User: How does a nanobody grip a surface that mixes acidic side chains with exposed greasy ones? Burying a charge without a partner is costly, yet covering hydrocarbon pays. The target is a DUF7674 domain-containing protein from Gemmatimonas aurantiaca.

Target: MLTTAEVMSKLQSIAPGFGEYWNDPENLFRADDGSFTFHGMFVEFSHYVREEFELLDEATRVQLFQFAEECAAHRQRSDTELSNAVYTCFIENLTNEPISAQIRSYLGPKSLALFDAWDNPAGPDAA

Starting nanobody: QVQLQESGGGLVQAGGSLRLSCAASGRNIGGLIAGWFRQAPGKEREFVAAIPWIDASTKYVDSVKGRFTISRDNSKNTVYLEMNSLKPEDTAVYYCGAVDIGGGRITKPSNVEYWGQGTQVTVSS

The two are predicted to dock like this:
């Protein structure tokens, strides 16, 4: 079972520039006492990716979406909060953006299924 | 679209308390981060506190930490600002604002997509 600290450490290892976003004093998703949730972590990471994707090298793009797929695919009973955070706070937040078409090719199968359901103006129920 | 309506402002003596409410209506409210902002006479609108609808994470400007508490009631689509130990410096028009979750920093008023009309808070000495 992965902890919030372990996932944060992995995200910053894959994408060191995320540390600057995460430690920004204006980052809402790190509480004043330093605490955070999976949901808040992935909202902030989605913001980082939306802003920085075009500047990331290929290895970083591949690794971060592979790690997201691993987190989304994590089906242990105790880890549904992690997979929900990836779906609702990361993958969904990357749909319907100018970079969405570029991102699509990096998504693993679980992420892609969710992404394709949400990447349209009318939402998942329209198709 | 989303509409925001503030209430609960008024006149209070220094050291007193007020509770502001921001009722939200419209589509997709759960995908928003809500915030409170204030604008004192002759000053620019500044961030006070924020909370997303889907998480308990909160953020405060340093000058209100320990005195103000932001909270929400999802069953009423309402965000609250409990203001305690009020000071004359807290006098301002208070606005509710919202931005899409995963959008720009709500701490910057220029990123805010939806604004309420504002409610006056006056703290007398």
């Amino acid at each position: 079972m992965l902890t919030t600290a372990e996932v944060m450490s992995k995200l910053q290892s894959i994408a060191p520039g995320f540390g600057e976003y995460w430690n920004d004093p204006e980052n809402l998703f790190r509480a004043d006492d330093g605490s955070f949730t999976f949901h808040g972590m992935f909202v902030e990471f989605s913001h980082y990716v939306r802003e920085e994707f075009e500047l990331l090298d290929e290895a970083t793009r591949v690794q971060l979406f592979q790690f997201a797929e691993e987190c989304a695919a994590h089906r242990q009973r105790s880890d549904t909060e992690l997979s929900n955070a990836v779906y609702t706070c990361f993958i969904e937040n990357l749909t319907n953006e100018p970079i969405s078409a570029q991102i699509r090719s990096y998504l693993g199968p679980k992420s892609l299924a969710l992404f394709d359901a949400w990447d349209n103006p009318a939402g998942p129920d329209a198709a | 679209q989303v509409q925001l309506q503030e209430s609960g402002g008024g006149l209070v003596q220094a050291g007193g308390s007020l509770r502001l409410s921001c009722a939200a209506s419209g589509r997709n409210i759960g995908g928003l981060i809500a915030g409170w902002f204030r604008q004192a006479p002759g000053k620019e609108r500044e961030f006070v506190a924020a909370i997303p609808w889907i998480d308990a994470s909160t953020k405060y400007v340093d000058s209100v930490k320990g005195r103000f508490t932001i909270s929400r009631d999802n069953s009423k689509n309402t965000v609250y600002l409990e203001m305690n130990s009020l000071k004359p410096e807290d006098t301002a028009v208070y606005y509710c604002g919202a931005v899409d979750i995963g959008g720009g920093r709500i701490t910057k008023p220029s990123n805010v997509e939806y604004w309420g009309q504002g409610t006056q808070v006056t703290v007398s000495s």

Advisor: It needs to match both kinds of chemistry. Here, the binder's CDR1 and CDR2 cover the target's Leu28 and Phe29, while Arg105 in CDR3 pairs with the target's Asp24 and Glu44. Numbering is sequential along each chain, not an antibody scheme. All structures and outcomes here are computed predictions, not measurements.

User: What does swapping the binder's Gly102 to Lys in CDR3 do?

Advisor: The candidate is superior by the score and becomes the baseline. Lysine keeps glycine's backbone hydrogen bond to the target's Arg50, and adds packing against Arg50 and Asn93, a hydrogen bond to Thr95's backbone and a salt bridge with Glu97. Its long, positively tipped chain seems to suit this patch.

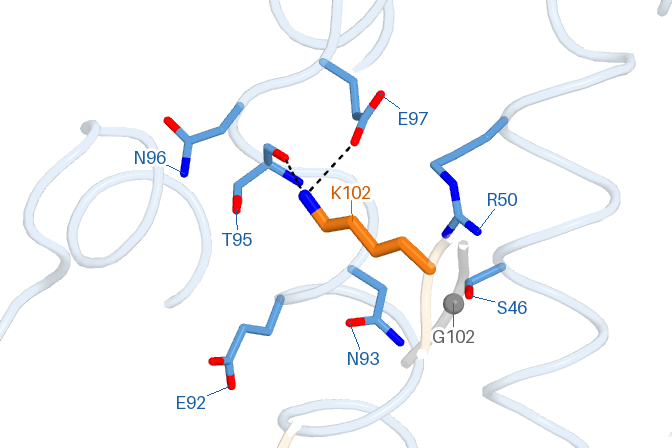
Gly102 to Lys near the target's Arg50 and Glu97, with the old side chain gray, the new orange and target residues blue. Only one of the repeated predictions is pictured each time, with dashes for its possible hydrogen bonds; only those that persist from model to model count as bonds in the text.

User: And next door, Gly103 to Tyr?

Advisor: The score is about level, so the baseline stays. Glycine only grazes the target's His47; tyrosine hydrogen-bonds to Glu97, perhaps adding little because the binder's Lys102 already engages it.

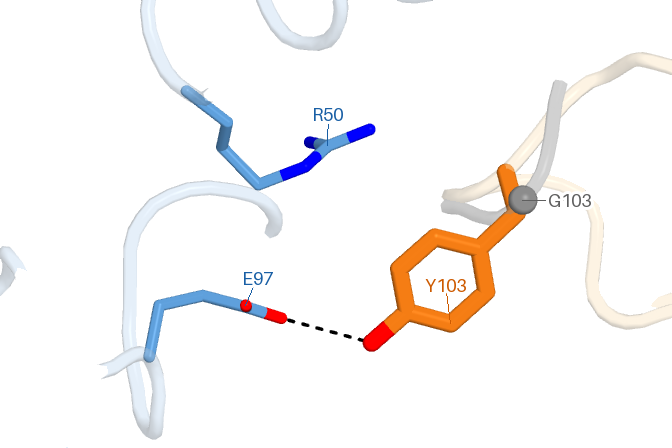
Gly103 to Tyr, with the target's Arg50 and Glu97.

User: What about Ile101 to Pro with Lys102 to Gly?

Advisor: That pair is inferior by the score. Ile101 rests against the target's Phe29 and Val43 in the baseline, but this candidate has no reliable pose. Proline's rigidity, the missing lysine or both could be responsible.

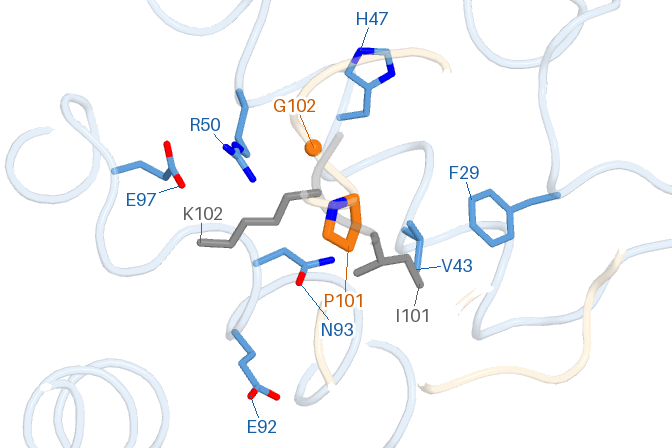
Ile101 to Pro and Lys102 to Gly, near the target's Val43 and Arg50.

User: In CDR2, how does Pro52 to Ala fare?

Advisor: It is far superior by the score and is carried forward. Proline touches the target's Leu28 and Phe29, alanine only Phe29. However, the binder's Ile54 now reaches Cys89 and its Asp55 reaches Phe29, though its Lys59 loses a salt bridge to Asp32. Removing the ring may let the loop settle more closely.

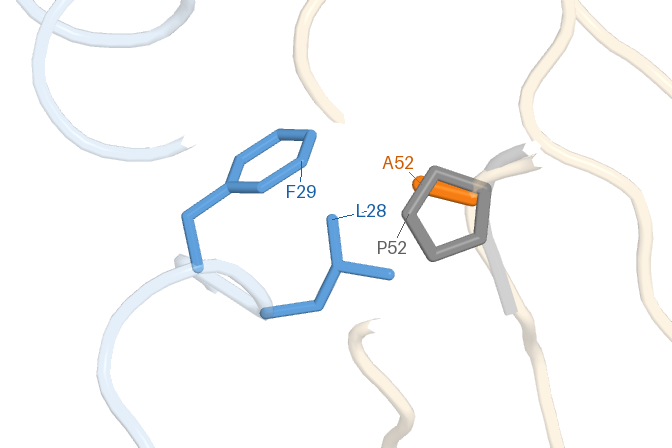
Pro52 to Ala beside the target's Leu28 and Phe29.

User: Further along that loop, Asp55 to Asn?

Advisor: By the score, it is far inferior. Asparagine keeps the hydrogen bond to the target's Thr37 but loses Phe29, and the binder's Ile54 leaves the target's His39. The shapes are similar, so aspartate's charge may matter.

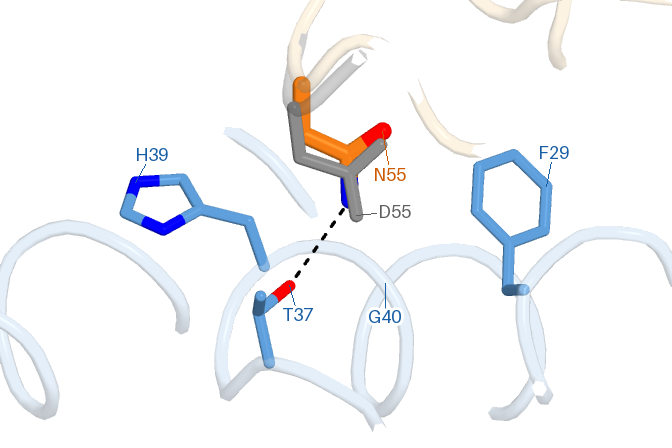
Asp55 to Asn near the target's Phe29, Thr37 and His39.

User: Suppose Asp55 to Leu comes with Lys102 to Gly?

Advisor: This candidate is far inferior by the score. Leucine lies against the target's Phe29 and His39 but cannot hydrogen-bond to Thr37, while glycine gives up the Glu97 salt bridge. Either loss could contribute.

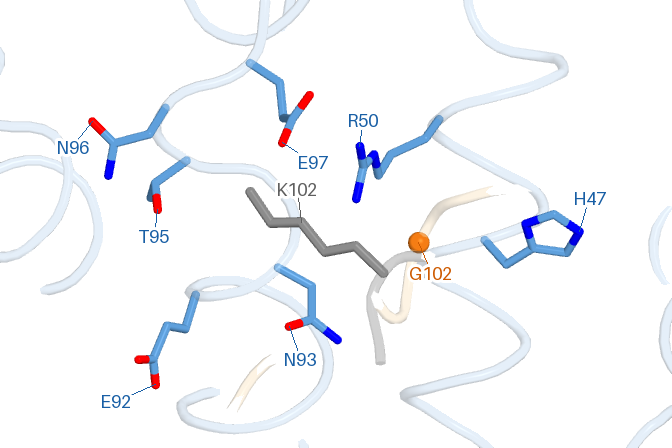
Lys102 to Gly, one of two swaps, near the target's Arg50 and Glu97.

User: Does Arg27 to Lys in CDR1 change anything?

Advisor: The score hardly moves, and arginine stays. Both are positive, and neither contacts the target consistently.

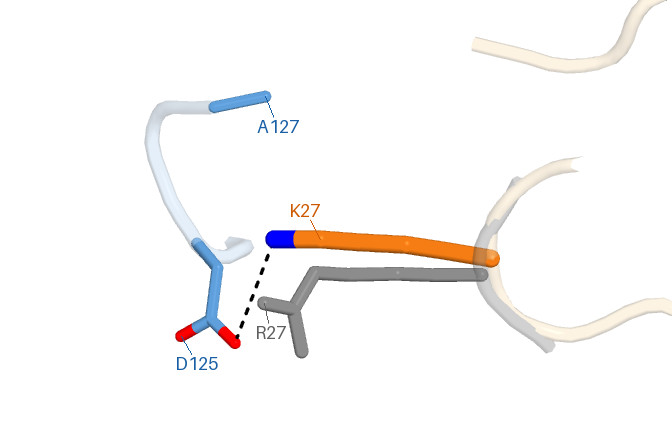
Arg27 to Lys, with the target's Asp125 and Ala127.

User: How about Ser57 to Arg in CDR2?

Advisor: The swap is far inferior by the score. Serine sits against the target's Phe29; arginine abandons it for a hydrogen bond to Ser35. The long chain probably fits poorly here.

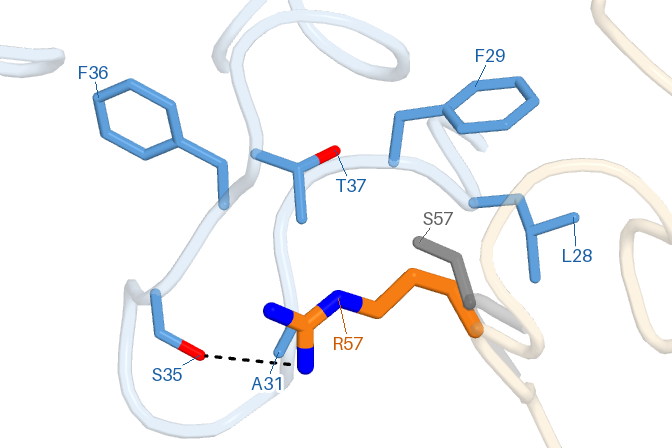
Ser57 to Arg near the target's Phe29 and Ser35.

User: Take Gly103 to Ser together with Gly104 to Glu.

Advisor: They roughly tie with the baseline, which stands. Both glycines merely brush the target's His47. Serine finds no lasting partner, while glutamate packs against Val43 and His47 and pairs with Arg50. Repulsion from the target's nearby Glu44 may cancel that benefit.

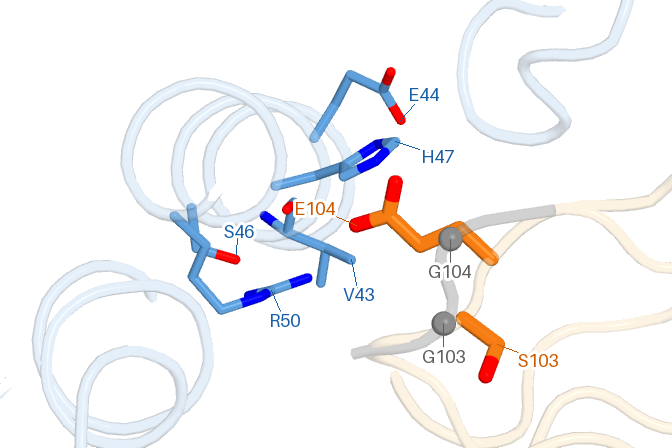
Gly103 to Ser and Gly104 to Glu, near the target's Glu44, His47 and Arg50.

User: What happens with Gly31 to Arg plus Ile33 to Leu in CDR1?

Advisor: The pair is superior by the score, giving a new baseline. Where glycine had no stable contact, arginine forms a salt bridge with the target's Glu92 and hydrogen-bonds to Asn93. Leucine covers Leu28 and Phe29, as isoleucine did. The binder's Lys108 also gains a salt bridge with the target's Glu26. Neither swap can take sole credit.

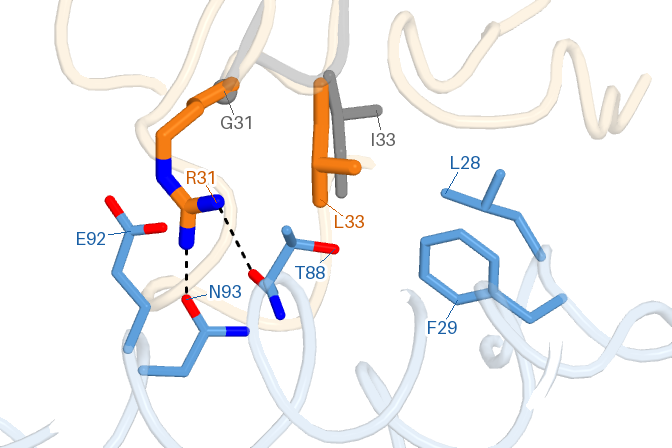
Gly31 to Arg and Ile33 to Leu, with the target's Leu28, Phe29 and Glu92.

User: And Lys102 to Gly by itself?

Advisor: It is inferior by the score. The backbone bond to the target's Arg50 survives, but lysine's packing and its links to Thr95 and Glu97 vanish, suggesting that the side chain supplies the benefit.

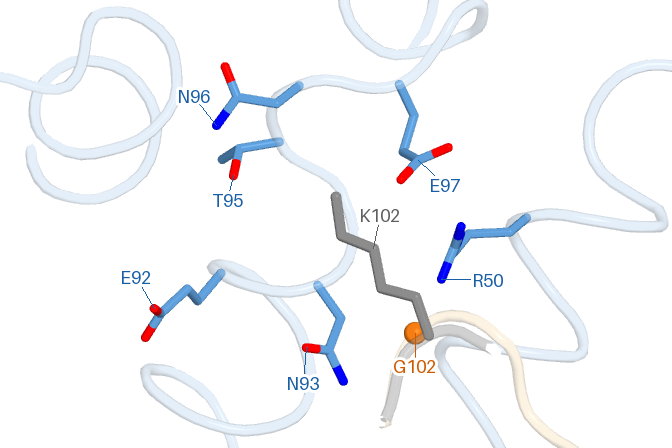
Lys102 to Gly near the target's Arg50, Thr95 and Glu97.

User: How do Ser57 to Tyr and Arg105 to Glu do together?

Advisor: They are far inferior by the score, and no dependable pose emerges. Tyrosine might crowd serine's spot against the target's Leu28 and Phe29, and glutamate might be repelled by arginine's partners, Asp24 and Glu44. The two effects cannot be separated.

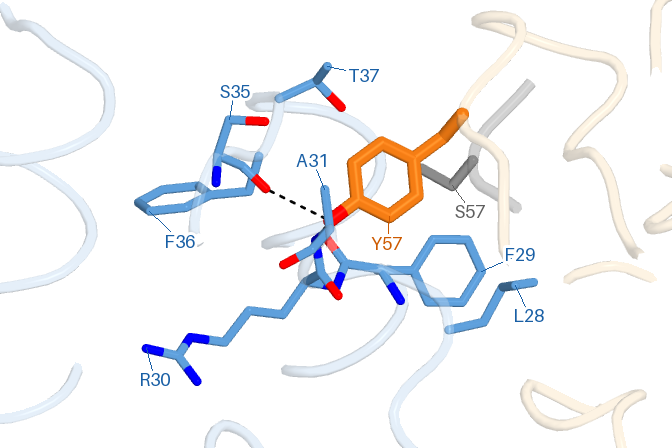
Ser57 to Tyr, one of two swaps, beside the target's Leu28 and Phe29.

User: What of Ile101 to Phe?

Advisor: It scores about the same, so isoleucine remains. The ring keeps the target's Val43 and adds Cys89 and Asn93, but the binder's Ile54 loses Cys89, possibly making this an even trade.

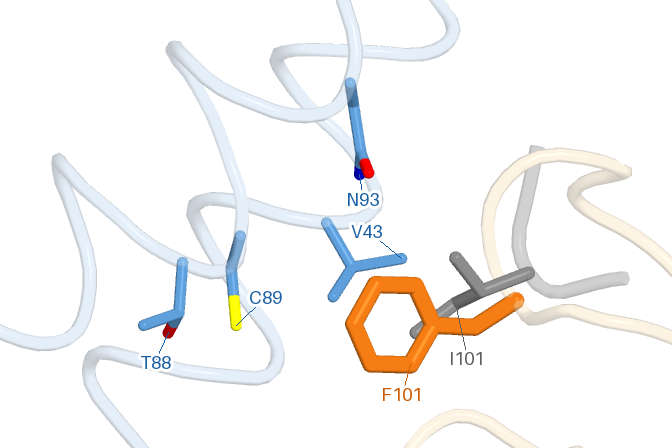
Ile101 to Phe among the target's Val43, Cys89 and Asn93.

User: And Asp55 to Leu alone?

Advisor: By the score, that is far inferior. Leucine keeps the target's Phe29 and adds His39 but forfeits the Thr37 bond, and neighboring binder residues slip off Leu28 and Cys89. Since asparagine fares badly even with that bond, the carboxylate itself seems important.

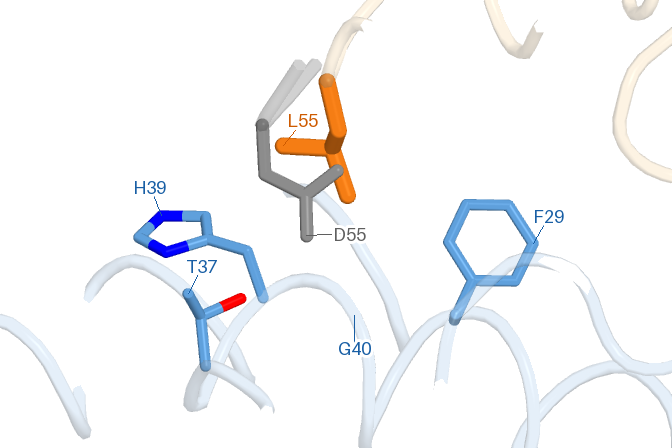
Asp55 to Leu near the target's Phe29, Thr37 and His39.

User: In CDR3, what about Gly103 to Lys with Thr107 to Leu?

Advisor: The combination is inferior by the score. Lysine loses glycine's faint touch on the target's His47, and leucine loses threonine's hydrogen bond and packing with Glu26. Other swaps at 103 are tolerated, so the missing hydroxyl is a plausible but unproven cause.

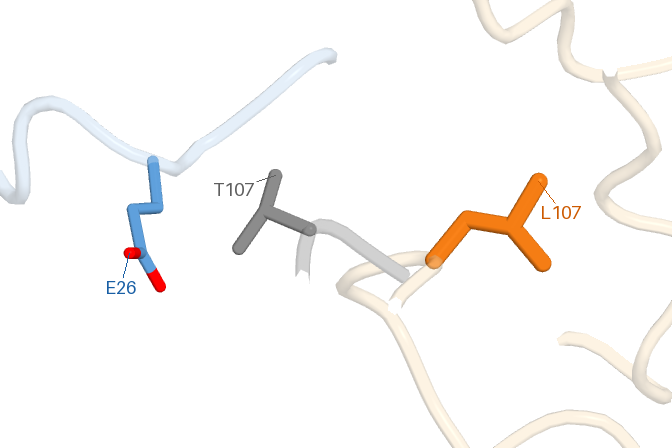
Thr107 to Leu, one of two swaps, beside the target's Glu26.

User: How does Ser57 to Thr compare?

Advisor: Threonine is inferior by the score. It keeps the target's Phe29 but loses Leu28, as does the binder's Leu33, and packing against the target's Glu26 thins. Even one added methyl apparently disturbs the fit.

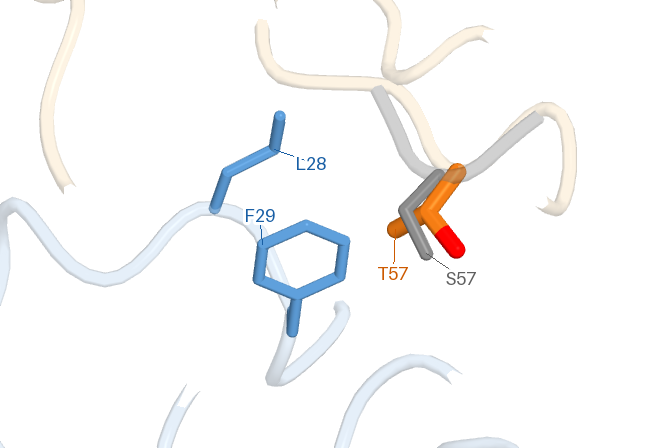
Ser57 to Thr beside the target's Leu28 and Phe29.

User: And Arg31 to Asn?

Advisor: The score is essentially unchanged, and the baseline keeps arginine. Asparagine only skims the target's Glu92, without the salt bridge or the Asn93 bond, so those contacts appear dispensable.

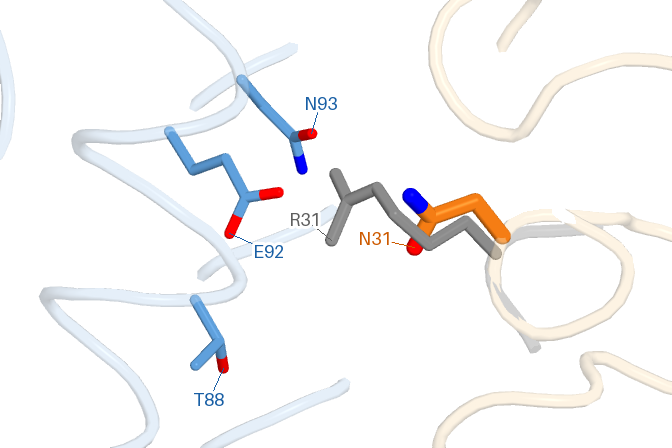
Arg31 to Asn near the target's Glu92 and Asn93.

User: What does Ser57 to Arg do alongside Ile101 to Thr?

Advisor: This candidate is far inferior by the score. Arginine replaces serine's packing against the target's Leu28 and Phe29 with glancing contacts, while threonine retains Val43. Arginine's earlier showing alone makes it the likelier cause.

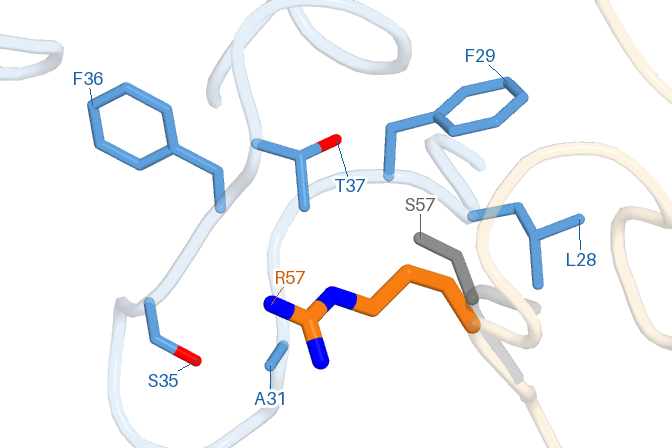
Ser57 to Arg, one of two swaps, near the target's Leu28, Phe29 and Thr37.

User: Which design comes out best, and what does this target want?

Advisor: The best carries Gly31 to Arg, Ile33 to Leu, Pro52 to Ala and Gly102 to Lys. It is far superior to the start by the score, with a confidently predicted interface.

Final nanobody: QVQLQESGGGLVQAGGSLRLSCAASGRNIGRLLAGWFRQAPGKEREFVAAIAWIDASTKYVDSVKGRFTISRDNSKNTVYLEMNSLKPEDTAVYYCGAVDIKGGRITKPSNVEYWGQGTQVTVSS

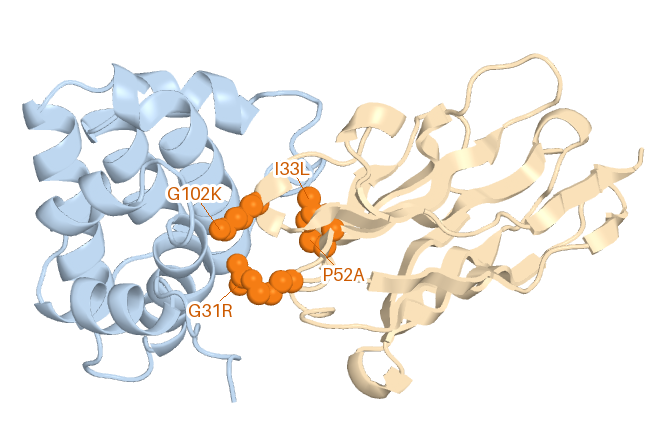
The whole final complex, with the target pale blue, the binder pale orange and changed side chains as orange spheres.

The predictions favor a close fit around the target's Leu28 and Phe29, using the binder's Leu33 and small side chains at 52 and 57, alanine and serine. They favor aspartate at binder position 55, facing the target's Thr37, and a hydrophobic residue at 101 against Val43.

Around that core, they favor Lys102 reaching the target's Glu97. The binder's Arg105 and Thr107 also meet acidic partners, though neither is tested alone. Binder positions 27, 31, 103 and 104 look more forgiving, and extra contacts there need not improve predicted binding. The changes to avoid are restoring proline at 52, neutralizing 55, enlarging 57 and removing the side chain at 102.